# Reshaping a nanobody against a DUF6471 protein

The surface this nanobody covers is built from two stretches of helix and the loops that follow them, with greasy side chains bordered by acidic ones. It belongs to a DUF6471 domain-containing protein from Noviherbaspirillum denitrificans.

Target: MDWGGEARRILKTEMQALSWGYRDLSEHLGILGVEMDPPAINRRINRGNFSAAFLLMCLKAMRLRIDVVPEGSAPKRRAEREKPIDALESVIEIWGTKAR

Starting nanobody: QVQLVETGGGLVQPGGSLRLSCAASGFTFKSGAFGWARQVPGKGLEWVSYILYNGNTGYQDSVKGRFTISRDNAKSTVYLQMNSLKPEDTAVYYCATNFYNEETEELEQSWGQGTQVTVSS

Predicted complex (target, then binder):
Amino acid sequence: MDWGGEARRILKTEMQALSWGYRDLSEHLGILGVEMDPPAINRRINRGNFSAAFLLMCLKAMRLRIDVVPEGSAPKRRAEREKPIDALESVIEIWGTKAR
Amino acid sequence: QVQLVETGGGLVQPGGSLRLSCAASGFTFKSGAFGWARQVPGKGLEWVSYILYNGNTGYQDSVKGRFTISRDNAKSTVYLQMNSLKPEDTAVYYCATNFYNEETEELEQSWGQGTQVTVSS
Repeated sequence: MDWGGEARRILKTEMQALSWGYRDLSEHLGILGVEMDPPAINRRINRGNFSAAFLLMCLKAMRLRIDVVPEGSAPKRRAEREKPIDALESVIEIWGTKAR
Repeated sequence: QVQLVETGGGLVQPGGSLRLSCAASGFTFKSGAFGWARQVPGKGLEWVSYILYNGNTGYQDSVKGRFTISRDNAKSTVYLQMNSLKPEDTAVYYCATNFYNEETEELEQSWGQGTQVTVSS
């Protein structure tokens, strides 16, 4: 099993569902305070040996989380996203409701 | 420990200008995303503007063309230049940052204590 390839496939599948390129992921990581330009993201993803922390940050930038379920659980169809996320919407959701 | 300190608030007449400063310390400034939010008495916090590590910016529609956010990485300072001020811009303005803390490997957010801006005759 190519586990690095599987991790890469997860990120690319979710990016494709949003119609995101590496520039979009870079911008949304930047909104979270993560400095990574599109070429660096491209290299990191395509090597497939990136950290679990990197995977989770990218999913958070795409407003996703991981739920862990037992093996053999009934498969669930994933709902498609109804609309793409843009940078302004992400800023509003992350910044505009934070309590002190 | 992260600190954000806003300065530059005050009383100004409609049509006037102010420049807010946000001095940051306790983290790697150049990597952070910064923003300004404001709170009008009796209302919730309202997003105003943001600037990313690469200089990309965004603005709330009501301030586009009047406000400009900028950053000076050498001085670890973010600015909000506010021109053509209106009475409805009266609020407490807060600086905030999102950053990745490499020691804890966590995304973190921090807020300043705010500076009052009053636009009135």

Nothing was measured in a lab, and every structure and outcome here was computed. Residues are numbered sequentially along each chain, without an antibody numbering scheme. Each trial made substitutions in the template, the best binder so far, which at first was the starting nanobody.

## Trial 1: F to Y at position 99, T to I at position 104

The predicted call for this CDR3 pair was no real change in binding, so the template stayed. Either ring at 99 only grazed target L32 and G33, and neither residue at 104 made lasting contact.

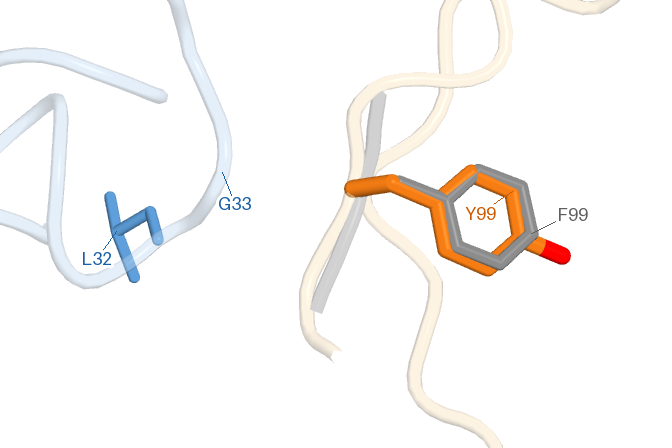
F to Y at position 99 near target L32 and G33, with the old side chain gray, the new one orange and target residues blue. Only one of the repeated predictions is pictured each time, with dashes for its possible hydrogen bonds; the text counts only contacts that most of the models share.

## Trial 2: F to M at position 34, F to Y at position 99

With these substitutions, predicted binding was essentially untouched. Methionine in CDR1 skimmed target W95 as phenylalanine had, and position 99 remained peripheral. Binder A33 lost its contact with target I31 at no evident cost.

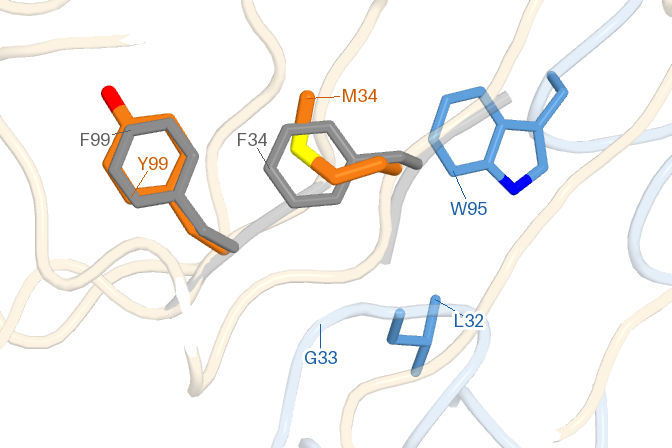
F to M at position 34 and F to Y at position 99, with target L32, G33 and W95.

## Trial 3: F to N at position 99, L to F at position 107

On this pair, the prediction was again that binding was unaffected. Position 99 tolerated losing its ring. In CDR3, leucine 107 had touched target L32, M57 and K60, while phenylalanine kept only L32. New hydrogen bonds from binder W47 and N98 to the target backbone may have offset the losses.

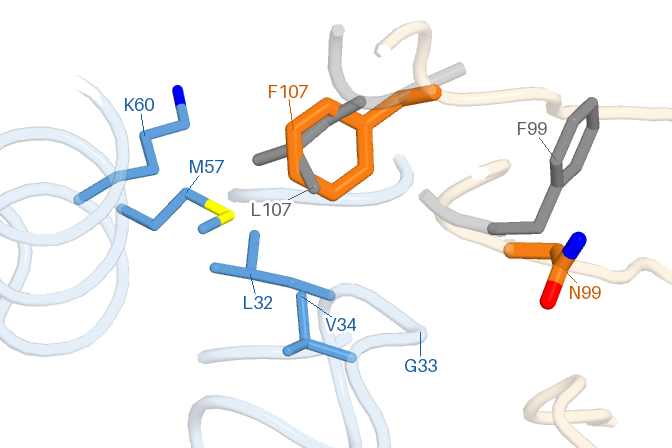
F to N at position 99 and L to F at position 107, with target L32, M57 and K60.

## Trial 4: Y to F at position 53, Y to R at position 100

The predicted outcome was little change in affinity. Phenylalanine in CDR2 gave up tyrosine's hydrogen bonds to target S26 and the M36 backbone, but lay against G30, E35 and M36. Arginine in CDR3 lost the backbone bond to target G33 and only brushed M57. These polar links seemed dispensable here.

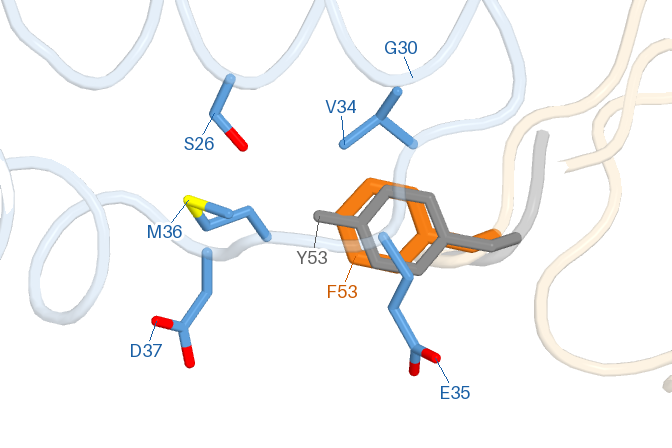
Y to F at position 53, with target S26, G30, E35 and M36.

## Trial 5: N to R at position 98, L to I at position 107

This form was predicted to grip the target far more tightly and became the template. Like asparagine, arginine in CDR3 rested against target L32 and W95, but its hydrogen bond moved from the backbone of I31 to that of L32. Isoleucine kept target L32 and traded M57 and K60 for V34. Framework W47 also bonded to the target G96 backbone.

Arginine's long carbon chain and isoleucine's branch plausibly suit this greasy patch, though neither substitution was tested alone.

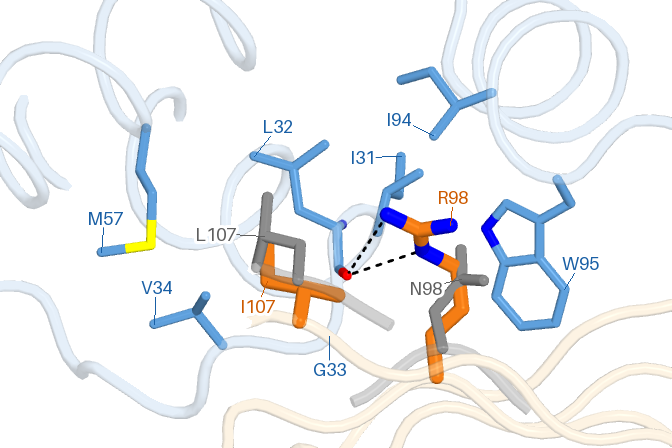
N to R at position 98 and L to I at position 107, with target I31, L32, V34 and W95.

## Trial 6: F to M at position 34, R to P at position 98

The predicted call was sharply reduced binding, with no reliable placement on the target. The template stayed. Since methionine 34 was tolerated earlier, proline is the likelier cause: it cannot donate a hydrogen bond to target L32 and may distort CDR3.

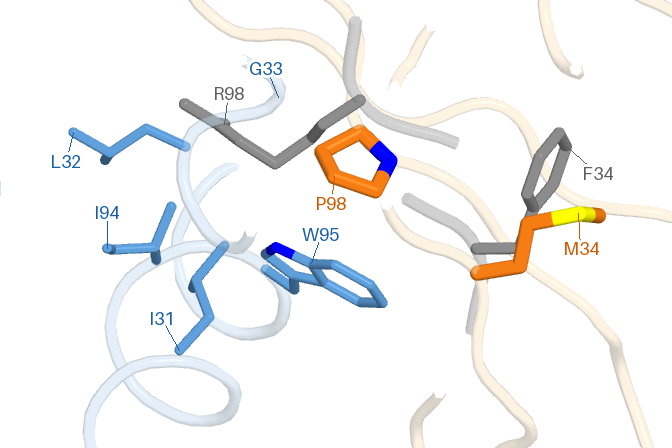
F to M at position 34 and R to P at position 98, with target L32 and W95.

## Trial 7: A to Y at position 33, I to L at position 107

With this pair, predicted binding was badly compromised. Tyrosine in CDR1 touched target W95 as alanine had, but leucine slipped from target L32 and V34 to G33. Hydrogen bonds from binder S31 to target E35 and binder R98 to target L32 vanished. A large ring at 33 may have crowded its neighbors out of place.

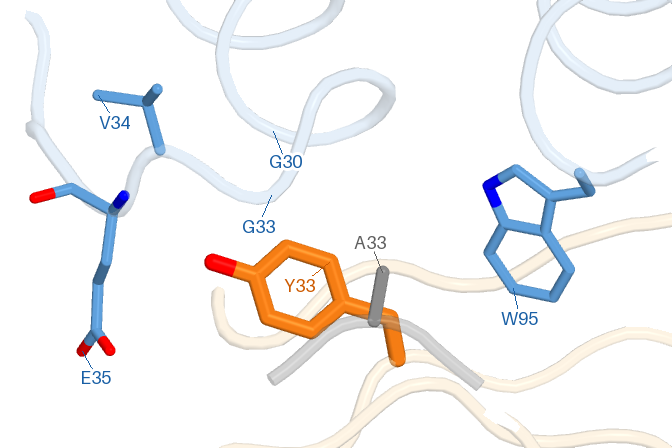
A to Y at position 33, with target G33, E35 and W95.

## Trial 8: A to L at position 33, Y to M at position 53

Here binding was predicted to suffer heavily, and no convincing complex formed. Leucine added bulk where alanine had met target W95, while methionine removed the ring lying against target G30 and E35. Either could have been responsible.

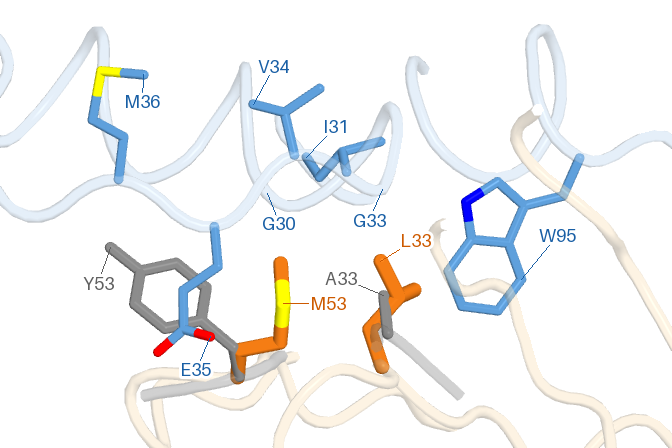
A to L at position 33 and Y to M at position 53, with target G30, E35 and W95.

## Trial 9: R to S at position 98, Y to F at position 100

The predicted outcome was a loss of affinity. Serine kept arginine's contacts with target L32 and W95, including the hydrogen bond, though a smaller side chain presumably covers less of them. Phenylalanine lost the backbone pairing with target G33, and binder Q109 lost its bond to the target W95 backbone.

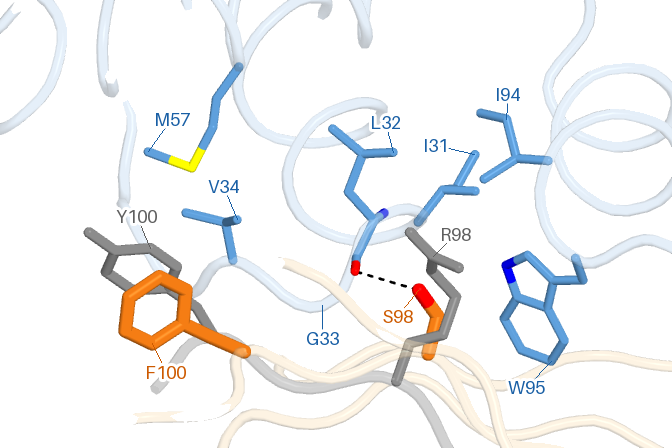
R to S at position 98 and Y to F at position 100, with target L32, G33 and W95.

## Trial 10: S to D at position 31, Y to F at position 50

This form was predicted to grip far less tightly and found no dependable position. Serine in CDR1 had hydrogen-bonded to target E35, which aspartate would likely repel. Tyrosine in CDR2 had covered target A87, L88 and V91, and the loss of its hydroxyl may also have mattered.

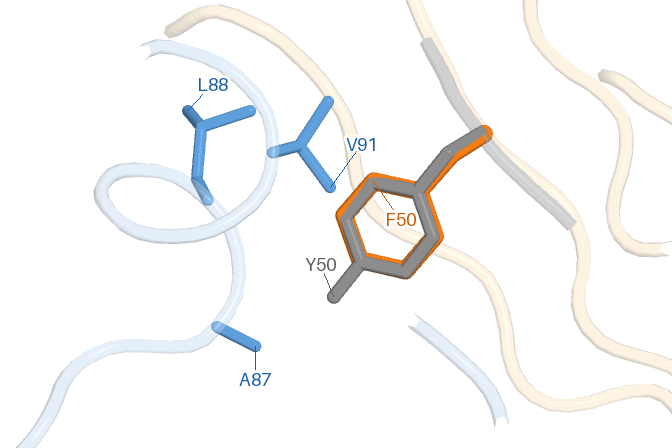
Y to F at position 50, with the variant laid onto the earlier design's pose beside target A87, L88 and V91.

## Trial 11: S to K at position 31, Y to V at position 50

The predicted call was greatly reduced binding. Despite its complementary charge, lysine lay against target E35 without serine's hydrogen bond. Valine touched target A87, V91 and W95 but not L88, suggesting that a short side chain covers this helix poorly.

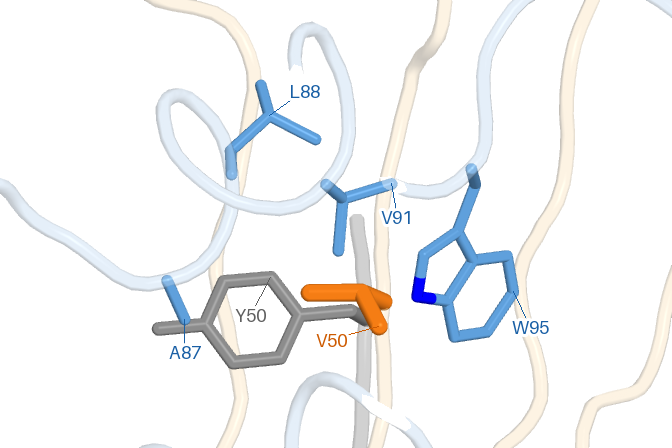
Y to V at position 50, with target A87, L88, V91 and W95.

## Trial 12: S to G at position 31, G to D at position 35

With these CDR1 substitutions, binding would probably be compromised. Glycine 31 lost the hydrogen bond to target E35. Aspartate 35 gained one to target W95, which the old glycine had hardly reached, but binder A33 lost touch with that ring. Burying a charge there may have cost more than the new bond returned.

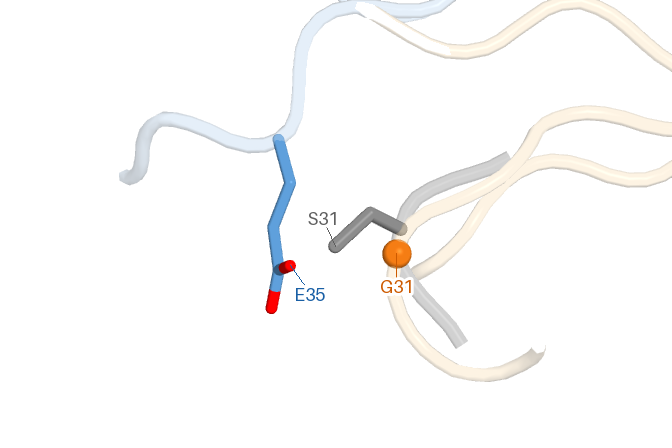
S to G at position 31, with target E35.

## Trial 13: L to F at position 52, E to I at position 105

On this pair, the prediction was that binding suffered severely, with no trustworthy binding mode. Leucine in CDR2 had nestled against target E27 and I31, whereas glutamate in CDR3 had no stable contact. That points tentatively to a ring being too bulky at 52.

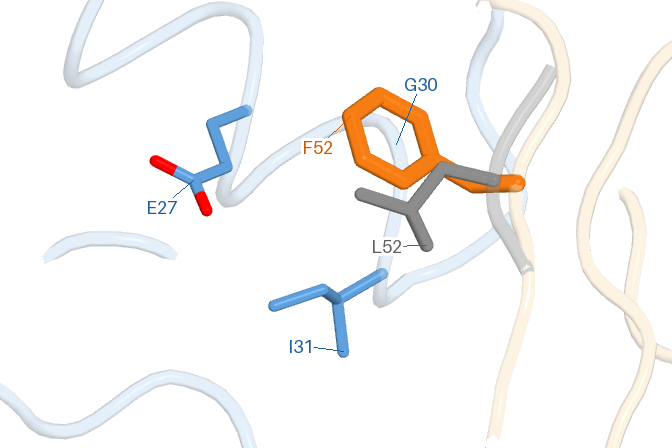
L to F at position 52, with target E27, G30 and I31.

## Trial 14: Y to E at position 100, I to L at position 107

The predicted outcome was lower affinity. Glutamate kept the backbone pairing with target G33, and leucine kept target L32 and V34, so the local contacts explain little. Binder S31 did lose its bond to target E35, and extra negative charge may be unwelcome near that acidic loop.

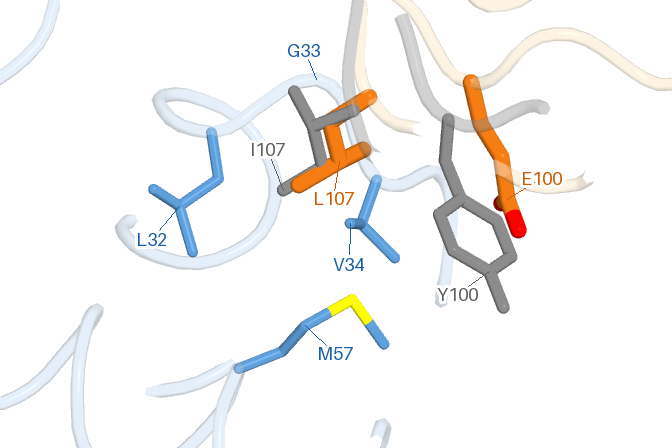
Y to E at position 100 and I to L at position 107, with target L32, G33 and V34.

## Trial 15: Y to W at position 53, Y to L at position 100

This form was predicted to grip more tightly and became the template. Tryptophan gave up tyrosine's hydrogen bonds and its contact with target G30, lying instead along target E35, M36 and D37. Leucine preserved the pairing with target G33, which uses only backbone atoms. Broader ring contact with the loop could explain the gain, but the substitutions were not separated.

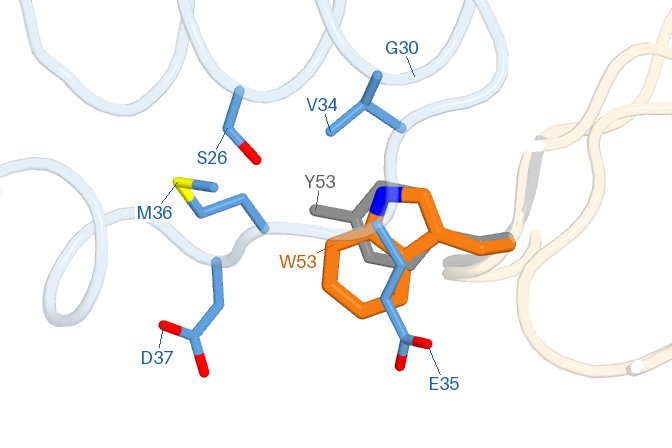
Y to W at position 53, with target S26, G30, E35, M36 and D37.

## Trial 16: Y to L at position 50, Y to F at position 59

The predicted call for this CDR2 pair was much weaker binding, and the template stayed. Leucine kept target V91 but lost A87 and L88, while either ring at 59 only grazed target L88. Reduced coverage of the helix seems the likelier cause.

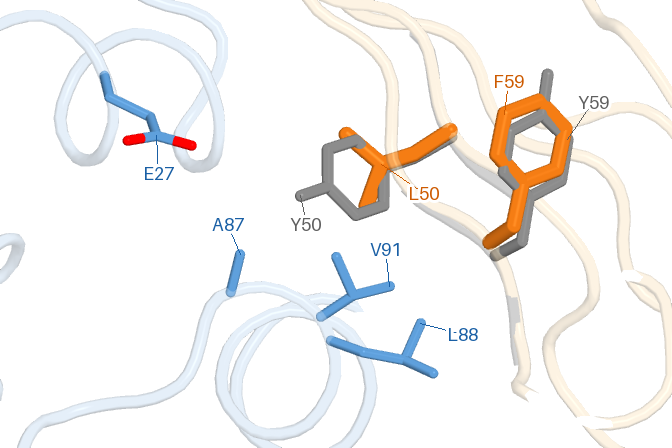
Y to L at position 50 and Y to F at position 59, with target A87, L88 and V91.

## Trial 17: A to T at position 33, R to Y at position 98

With these substitutions, predicted binding was severely compromised. Both kept target W95 and made new hydrogen bonds, threonine to the target G30 backbone and tyrosine to that of I94. However, position 98 left target L32 and binder I107 left target V34, suggesting that CDR3 had loosened its hold.

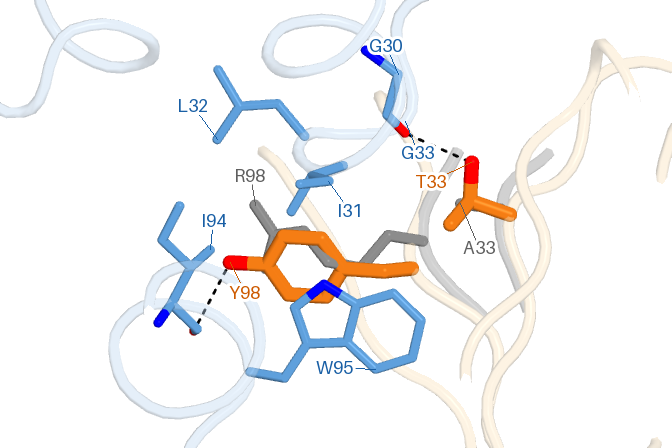
A to T at position 33 and R to Y at position 98, with target G30, L32, I94 and W95.

## What this target wants

The best design came from trial 15 and carried R98, I107, W53 and L100. It was predicted to bind far better than the starting nanobody, with a confidently modelled interface.

Final nanobody: QVQLVETGGGLVQPGGSLRLSCAASGFTFKSGAFGWARQVPGKGLEWVSYILWNGNTGYQDSVKGRFTISRDNAKSTVYLQMNSLKPEDTAVYYCATRFLNEETEEIEQSWGQGTQVTVSS

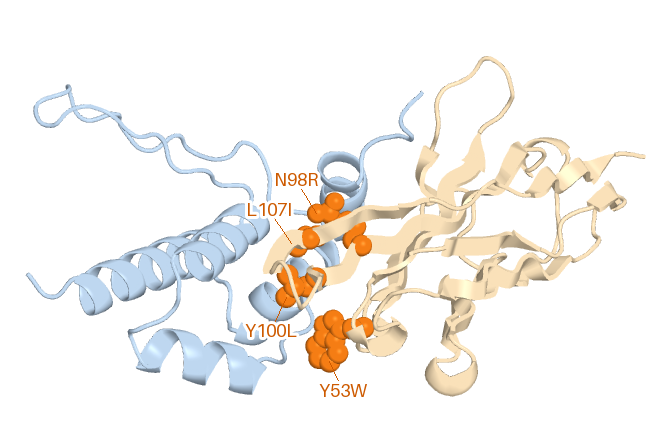
The final complex, with the target pale blue, the binder pale orange and the side chains that differ from the start as orange spheres.

The predictions favor covering target L32, V34 and W95 with a long arginine at binder position 98 and a branched isoleucine at 107. Along the target's E35 to D37 loop, they favor an aromatic ring at 53, with tryptophan in the best design, and serine at 31 to bond with E35. Leucine at 100 suffices for backbone pairing with target G33.

They also favor keeping binder Y50 across target A87, L88 and V91, L52 against target E27 and I31, and a small A33 beside target W95. Framework W47, never varied, covers the same helix as Y50. Binder positions 34, 99 and 104 appeared more forgiving.

Since substitutions came in pairs, the warnings are inferences. The predictions argue against extra bulk at 33 or 52, replacing Y50 or R98, and acidic residues at 31, 35 or 100, even when the change brings a new hydrogen bond.